The target is an MMB_0454 family protein from Mycoplasmatota.

Target sequence: MNYVIVNYGLNQVYTVYKQAFIQTIKAVFSKNPNVKLENNIEIKFNSTNTNISMILSFFTIENKKDFTTIFNNLINSLKETINLLIGTEPENISLLYKGKIANKKN

Starting binder sequence: PSAAERKKAAAELSKILDEVADLMEKGELTDAVKERYSARAAEVLKGFPEIVETVKNIMKYQGGYGDKLLQFLLNAYQLLQ

The predicted pose of the binder on its target:
Amino acid sequence: MNYVIVNYGLNQVYTVYKQAFIQTIKAVFSKNPNVKLENNIEIKFNSTNTNISMILSFFTIENKKDFTTIFNNLINSLKETINLLIGTEPENISLLYKGKIANKKN
Amino acid sequence: PSAAERKKAAAELSKILDEVADLMEKGELTDAVKERYSARAAEVLKGFPEIVETVKNIMKYQGGYGDKLLQFLLNAYQLLQ
């Protein structure tokens, strides 16, 4: 039901389930020191089960970088990791900004 | 619109986004300020009516999370990239 089917030649097919996308998205955020994911990942599967869209809420962590620099890096990381997983970029990434939070040492 | 025009519009929206995010952090994103930034964004996107329409459709599916001006800017910026 909630999956993507990937065809990669030689009559080989594999299925990527929703949990794999969730784990991959969480890993992107855990590796990025400038953002924190709000625990609310929404993944939508297209009608042909060939791709996904996502809606994610995030915070920026206090730092000196411009907001759009942080935003662009996050978007590019999400596109790259999904491309590695299913061979194509996601149809849509919706990022909902929830504000800045203090560094975890504050 | 050409690739150069898209890149210029994206750069202008980037500046608007950085300013709006800063005002939001400071608690200074009043309705009057939002109205002025909305007008600036509309001018930037004047040559991109398809972007504006696409963003409106996307926002119908995103729900009512967060600030509507900021969300509009993020979606438009993302599409121009």

All structures and binding effects here are computed rather than measured, so they may be mistaken.

## Trial 1: Position 78

What does p.Gln78Val, in the binder's fourth helix, do to the starting design? It brings a large predicted loss. Gln78 hydrogen-bonds to the backbone of target Ile93, while the valine variant cannot be placed reliably on the target. Valine is short, nonpolar and poorly suited to helices, so the missing bond and a less stable helix are both plausible causes. The starting sequence remains the working design.

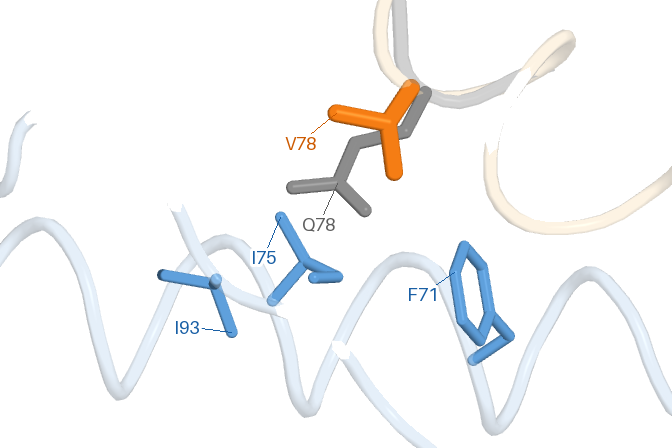
p.Gln78Val, overlaid on the earlier pose, near target Phe71, Ile75 and Ile93, with the old side chain gray, the new one orange and target residues blue. Throughout, dashed lines are the polar contacts of just the one model drawn; the discussion ignores those that don't recur across predictions.

## Trial 2: Position 18

How does p.Asp18Asn, in the first helix, affect binding? It is expected to enhance affinity and enters the working design. Asp18 hydrogen-bonds to the target's Thr68 side chain and the backbone of Phe67 and Thr68, but lies near the similarly charged Asp66. Neutral asparagine keeps those bonds and packs against Asp66, so relief of repulsion is the likely benefit. Binder Gln78 also gains contact with target Phe71.

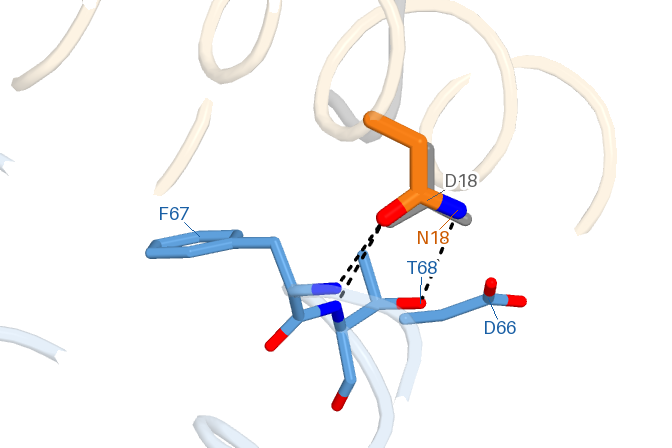
p.Asp18Asn beside target Asp66, Phe67 and Thr68.

## Trial 3: Position 55

What follows from p.Val55Ala, in the third helix? The predicted effect is negative, and valine stays. Neither residue makes lasting contact with the target, so the interface offers no explanation. The smaller side chain may weaken the binder's internal packing.

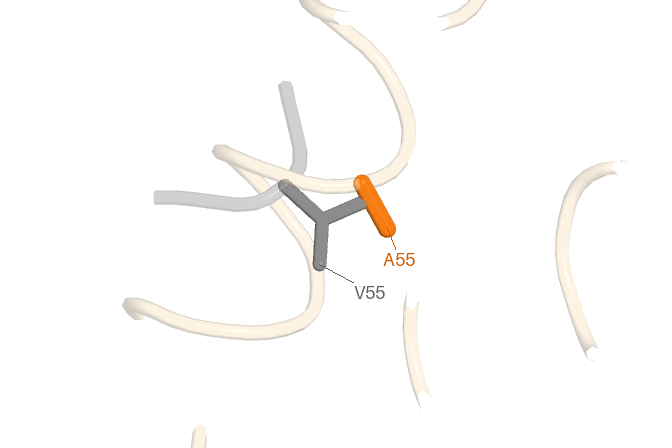
p.Val55Ala, with no target residue near enough to draw.

## Trial 4: Position 78

How does the working design respond to p.Gln78Glu? The result is a predicted loss, so glutamine is retained. Glutamate forms a salt bridge with target Lys79 and rests against Ile75, but gives up the Phe71 contact and the bond to the Ile93 backbone. Although shaped like glutamine, it has no amide hydrogen to offer a backbone carbonyl. The salt bridge apparently does not compensate.

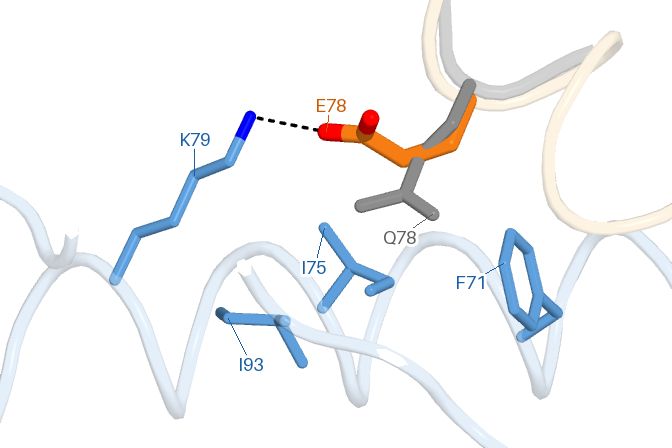
p.Gln78Glu among target Phe71, Ile75, Lys79 and Ile93.

## Trial 5: Positions 61 and 78

What happens when p.Tyr61His, in the third helix, accompanies p.Gln78His? The pair is expected to reduce affinity and is discarded. Tyr61 lies against target Lys44, whereas His61 only grazes Lys44 and Ile55. His78 packs against target Phe71 and Ile75 but lacks the Ile93 bond. That fits the earlier results at position 78, though either mutation could be responsible.

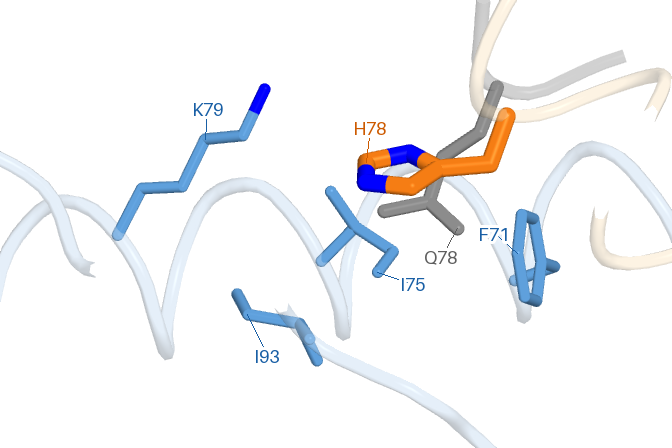
p.Gln78His with target Phe71, Ile75, Lys79 and Ile93.

## Trial 6: Position 58

What is the effect of p.Ile58Arg, also in the third helix? It yields a predicted gain and is carried forward. Isoleucine only brushes Asn92, on a target strand, while arginine hydrogen-bonds to it. A longer side chain tipped with hydrogen-bond donors seems better matched to this polar neighbor.

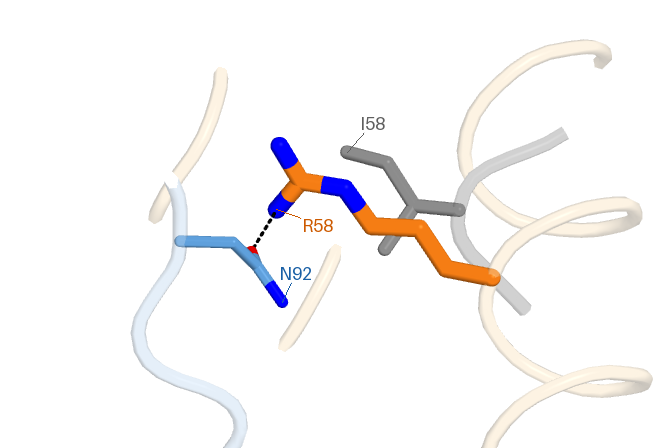
p.Ile58Arg next to target Asn92.

## Trial 7: Positions 24 and 78

How do p.Met24Leu, in the first helix, and p.Gln78Leu fare together? The predicted effect is strongly negative, and neither is kept. Beforehand, Met24 leans on target Tyr97 and Gln78 bonds to the Ile93 backbone; afterward, no dependable binding arrangement emerges. Leucine suits helices but cannot make that bond, which again suggests that the amide matters. The mutation at position 24 may share the blame.

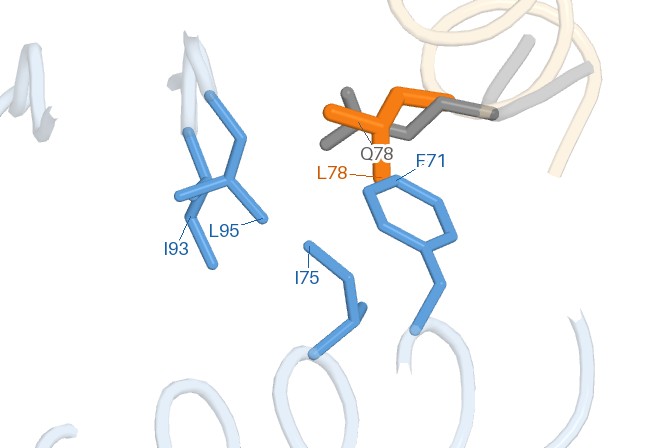
p.Gln78Leu near target Phe71, Ile75, Ile93 and Leu95.

## Trial 8: Positions 18 and 62

What comes of combining p.Asn18Phe with the loop mutation p.Gln62His? A large loss is predicted, leaving the working design unchanged. Asn18 hydrogen-bonds with target Asp66, Phe67 and Thr68, while Gln62 bonds to Ser94 and packs against Ser94 and Leu96. The variant's position on the target is too uncertain to assign new contacts. A bulky nonpolar ring at 18 would plausibly disrupt the polar network, but its effect is not isolated.

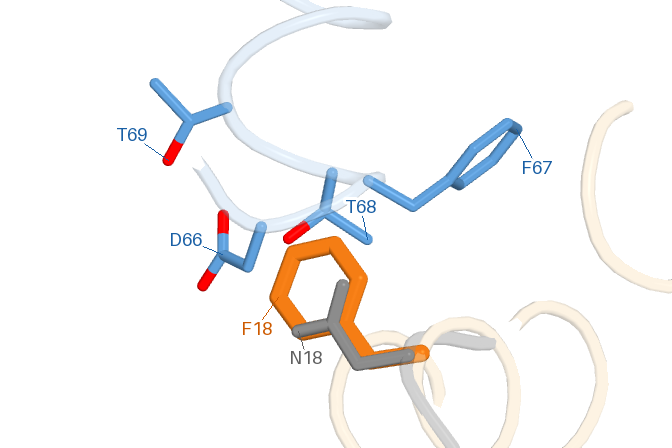
p.Asn18Phe, overlaid on the earlier pose, near target Asp66, Phe67, Thr68 and Thr69.

## Trial 9: Positions 65 and 70

What do p.Tyr65Ala, in the loop, and p.Leu70Phe, in the fourth helix, do together? They are expected to enhance affinity, and both join the working design. Position 65 only skims target Lys98 with either side chain. Leu70 packs against target Tyr97, whereas Phe70 reaches Phe67 as well. A larger ring bridging these aromatic residues is an attractive explanation, although the credit belongs to the pair.

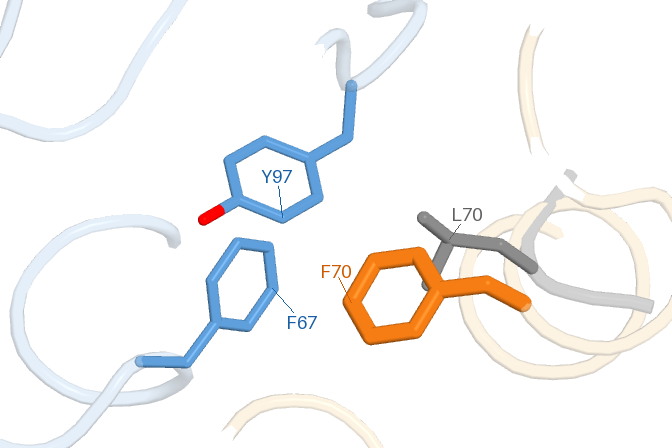
p.Leu70Phe with target Phe67 and Tyr97.

## Trial 10: Position 77

How does p.Tyr77Phe, in the fourth helix, change things? Predicted affinity is essentially unchanged, so tyrosine stays. Removing the hydroxyl costs a hydrogen bond to target Asn72, but the ring still lies against Thr68, Phe71 and Asn72. Elsewhere, binder Glu25 is no longer near the like charge of target Glu62. The ring's packing appears to matter more than the hydroxyl.

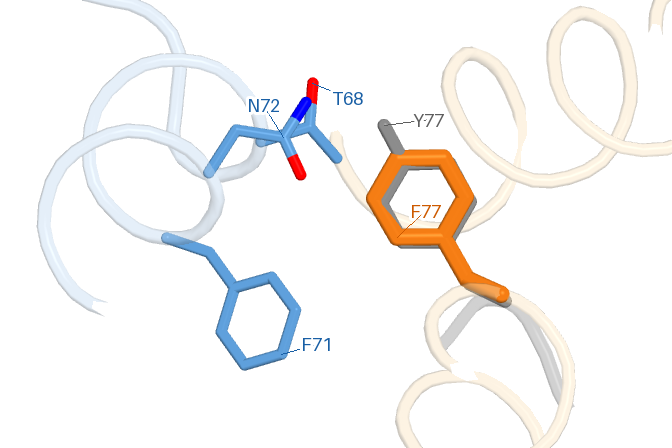
p.Tyr77Phe against target Thr68, Phe71 and Asn72.

## Trial 11: Positions 25 and 74

What results from p.Glu25Arg, in the first helix, with p.Leu74Ile, in the fourth? The predicted effect is negative, and both are dropped. Arg25 escapes the repulsion from target Glu62 but turns a salt bridge with Lys100 into a meeting of positive charges. Ile74 touches target Phe67 and Phe71, as leucine does. Binder Leu17 gains contact with Phe67, while Ser14 loses its packing on Thr68 and Asn18 its bond to Asp66. Charge reversal is the likelier culprit, though isoleucine's different shape could contribute.

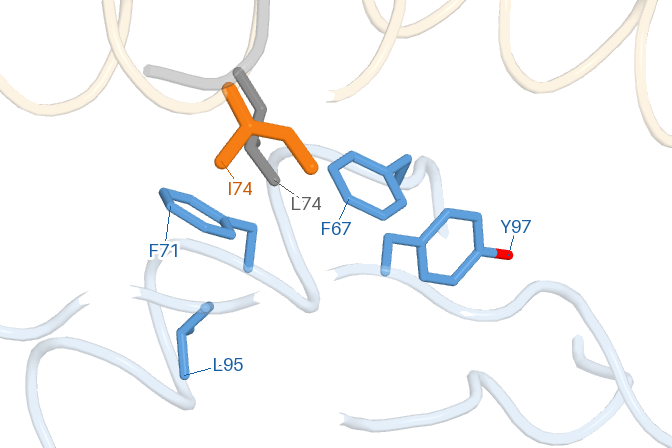
p.Leu74Ile among target Phe67, Phe71, Leu95 and Tyr97.

## Trial 12: Position 66

What does p.Gly66Ala do in the binder's loop? It produces a predicted gain and becomes part of the working design. Glycine scarcely meets target Tyr97, but alanine forms a backbone-to-backbone hydrogen bond with it and packs against Tyr97 and Lys98.

Other binder residues shift too: Gln62 bonds to the target's Leu95 backbone, the Gly64 backbone bonds to Lys98, and Leu74 reaches target Phe58. Ser14 and Gln62 lose their packing on Thr68 and Ser94, respectively, and Asn18 loses its Asp66 bond. Alanine is less flexible than glycine and probably steadies the loop along the target strand.

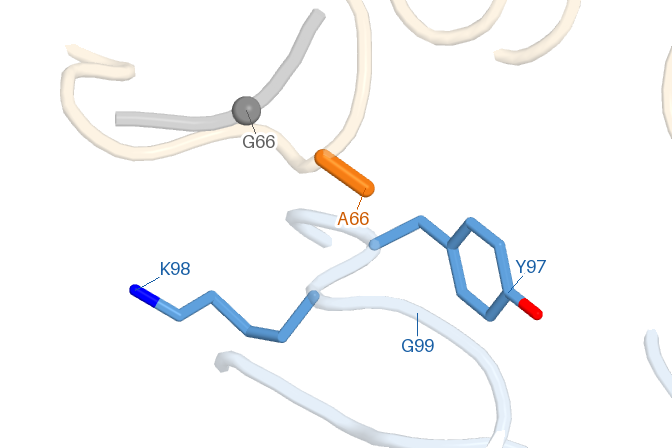
p.Gly66Ala alongside target Tyr97, Lys98 and Gly99.

## Trial 13: Position 65

How does the neighboring mutation p.Ala65Val compare? The predicted effect is neutral, and alanine remains. Valine turns glancing contact with target Leu96 and Tyr97 into firmer packing on Leu96. However, binder Gln62 loses its Leu95 backbone bond and Leu74 leaves target Phe58. These changes may cancel out.

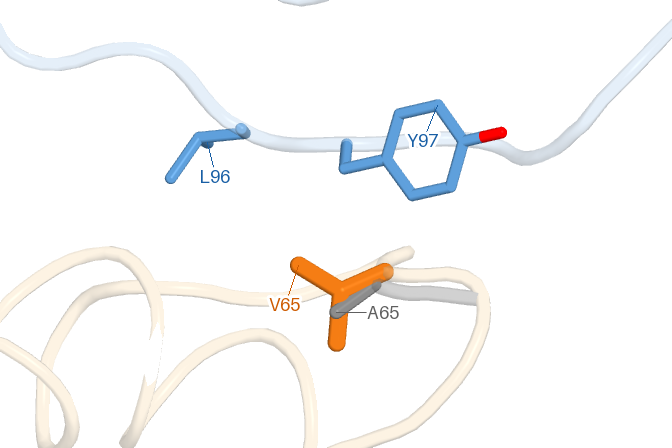
p.Ala65Val near target Leu96 and Tyr97.

## Trial 14: Position 62

What happens with p.Gln62Glu, in the same loop? There is no clear predicted gain or loss, so it is not adopted. Glutamine bonds to target Ser94 and the Leu95 backbone and rests on Leu96; glutamate merely grazes Ser94. Binder Ser14 regains packing on Thr68, while Ala66 loses its packing on Tyr97 and Leu74 on Phe58. The contacts do not explain this tolerance, but it suggests that Gln62's bonds are dispensable.

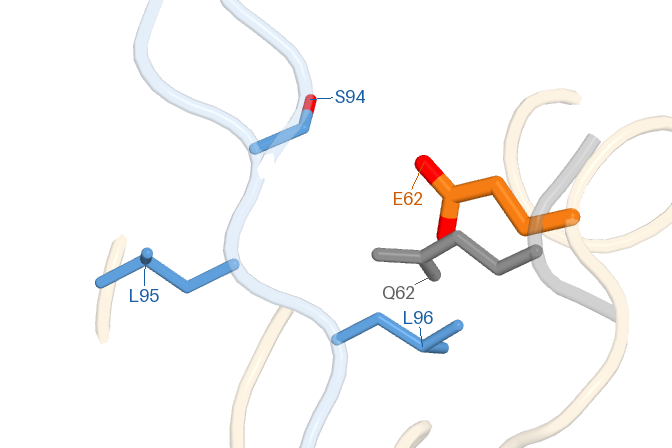
p.Gln62Glu beside target Ser94, Leu95 and Leu96.

## Trial 15: Position 75

What is the consequence of p.Asn75Asp, in the fourth helix? Affinity is expected to stay about level, and asparagine is kept. Both residues make only marginal contact with target Leu95, which may be why the charge matters little. Binder Gln62 loses its bonds to Ser94 and Leu95, and Ala66 its packing on Tyr97, again without evident cost.

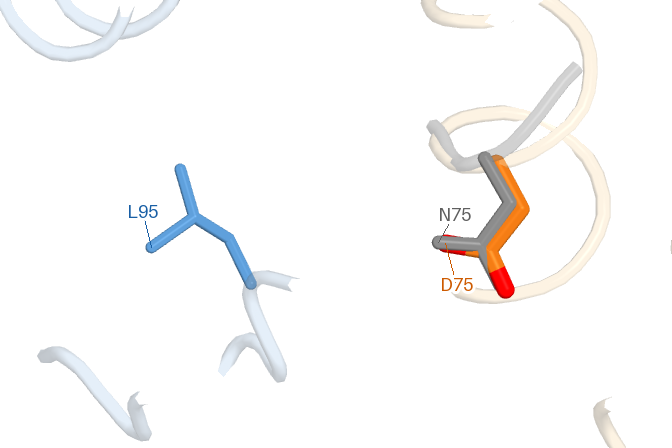
p.Asn75Asp near target Leu95.

## Trial 16: Position 21

How does p.Ala21Ile, in the first helix, fare? Predicted binding hardly moves, so the working design keeps alanine. Isoleucine preserves the contact with target Phe67 and extends to Tyr97, but binder Asn18 stops packing on Thr68 and Leu74 on Phe58. There seems to be room for more bulk, with no net reward.

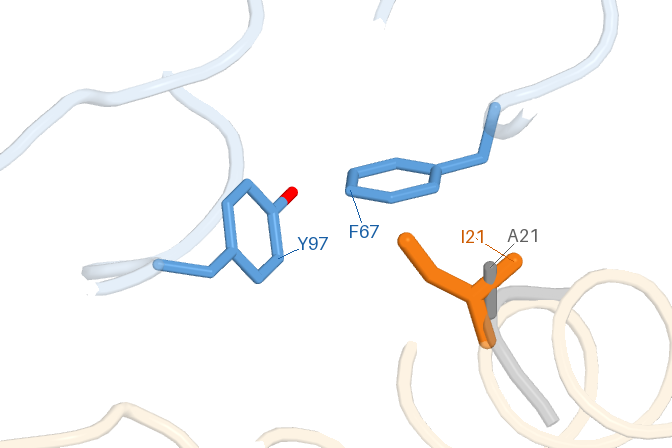
p.Ala21Ile with target Phe67 and Tyr97.

## Trial 17: Positions 58 and 77

What do p.Arg58Gln and p.Tyr77His do in combination? They are expected to reduce affinity and are set aside. Arg58 bonds to target Asn92 and lies against Ser94, whereas the shorter glutamine makes no lasting contact. Tyr77 covers target Thr68, Phe71 and Asn72, but the smaller, more polar histidine only brushes Asn72. Binder Gln62 also loses its Leu95 bond, and Ala66 and Leu74 their packing on Tyr97 and Phe58. Either mutation could account for the result.

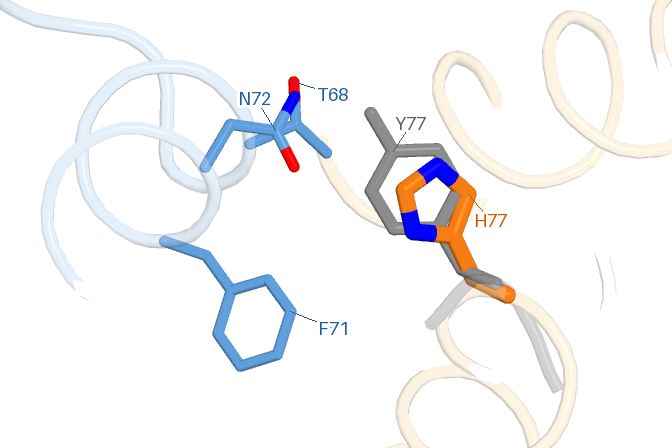
p.Tyr77His near target Thr68, Phe71 and Asn72.

## What the target wants

The best design is the one reached in trial 12, carrying p.Asp18Asn, p.Ile58Arg, p.Tyr65Ala, p.Gly66Ala and p.Leu70Phe. It shows a large predicted gain over the start, and its interface is modelled with confidence.

Final binder sequence: PSAAERKKAAAELSKILNEVADLMEKGELTDAVKERYSARAAEVLKGFPEIVETVKNRMKYQGGAADKLFQFLLNAYQLLQ

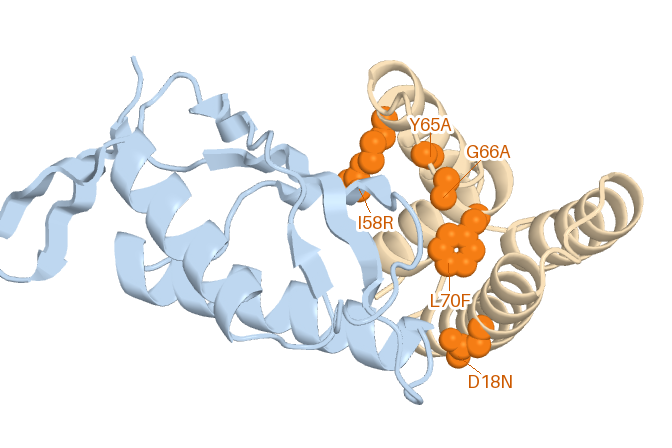
The final complex, with the target pale blue, the binder pale orange and side chains that differ from the start as orange spheres.

The predictions favor a binder that covers the target's aromatic patch of Phe67, Phe71 and Tyr97 while hydrogen-bonding along the adjacent strand. Binder Phe70 and Leu74 supply nonpolar packing, with a large aromatic ring at 77, either tyrosine or phenylalanine. Along the strand, the preferred residues are glutamine at 78 for the target's Ile93 backbone, arginine at 58 for Asn92, and alanine at 66 for backbone pairing with Tyr97. Binder Gln71, which is never varied, also bonds to this strand. In the first helix, the predictions favor a neutral amide at 18 beside target Asp66 and Thr68, and are consistent with keeping an acid at 25 opposite Lys100.

Binder positions 21, 62, 65 and 75 tolerate the single substitutions tried, without predicted benefit. The predictions argue against replacing Gln78, shrinking Val55 or placing a negative charge at 18. With less certainty, because the evidence comes from paired mutations, they also discourage a bulky ring at 18, a positive charge at 25 and histidine at 77.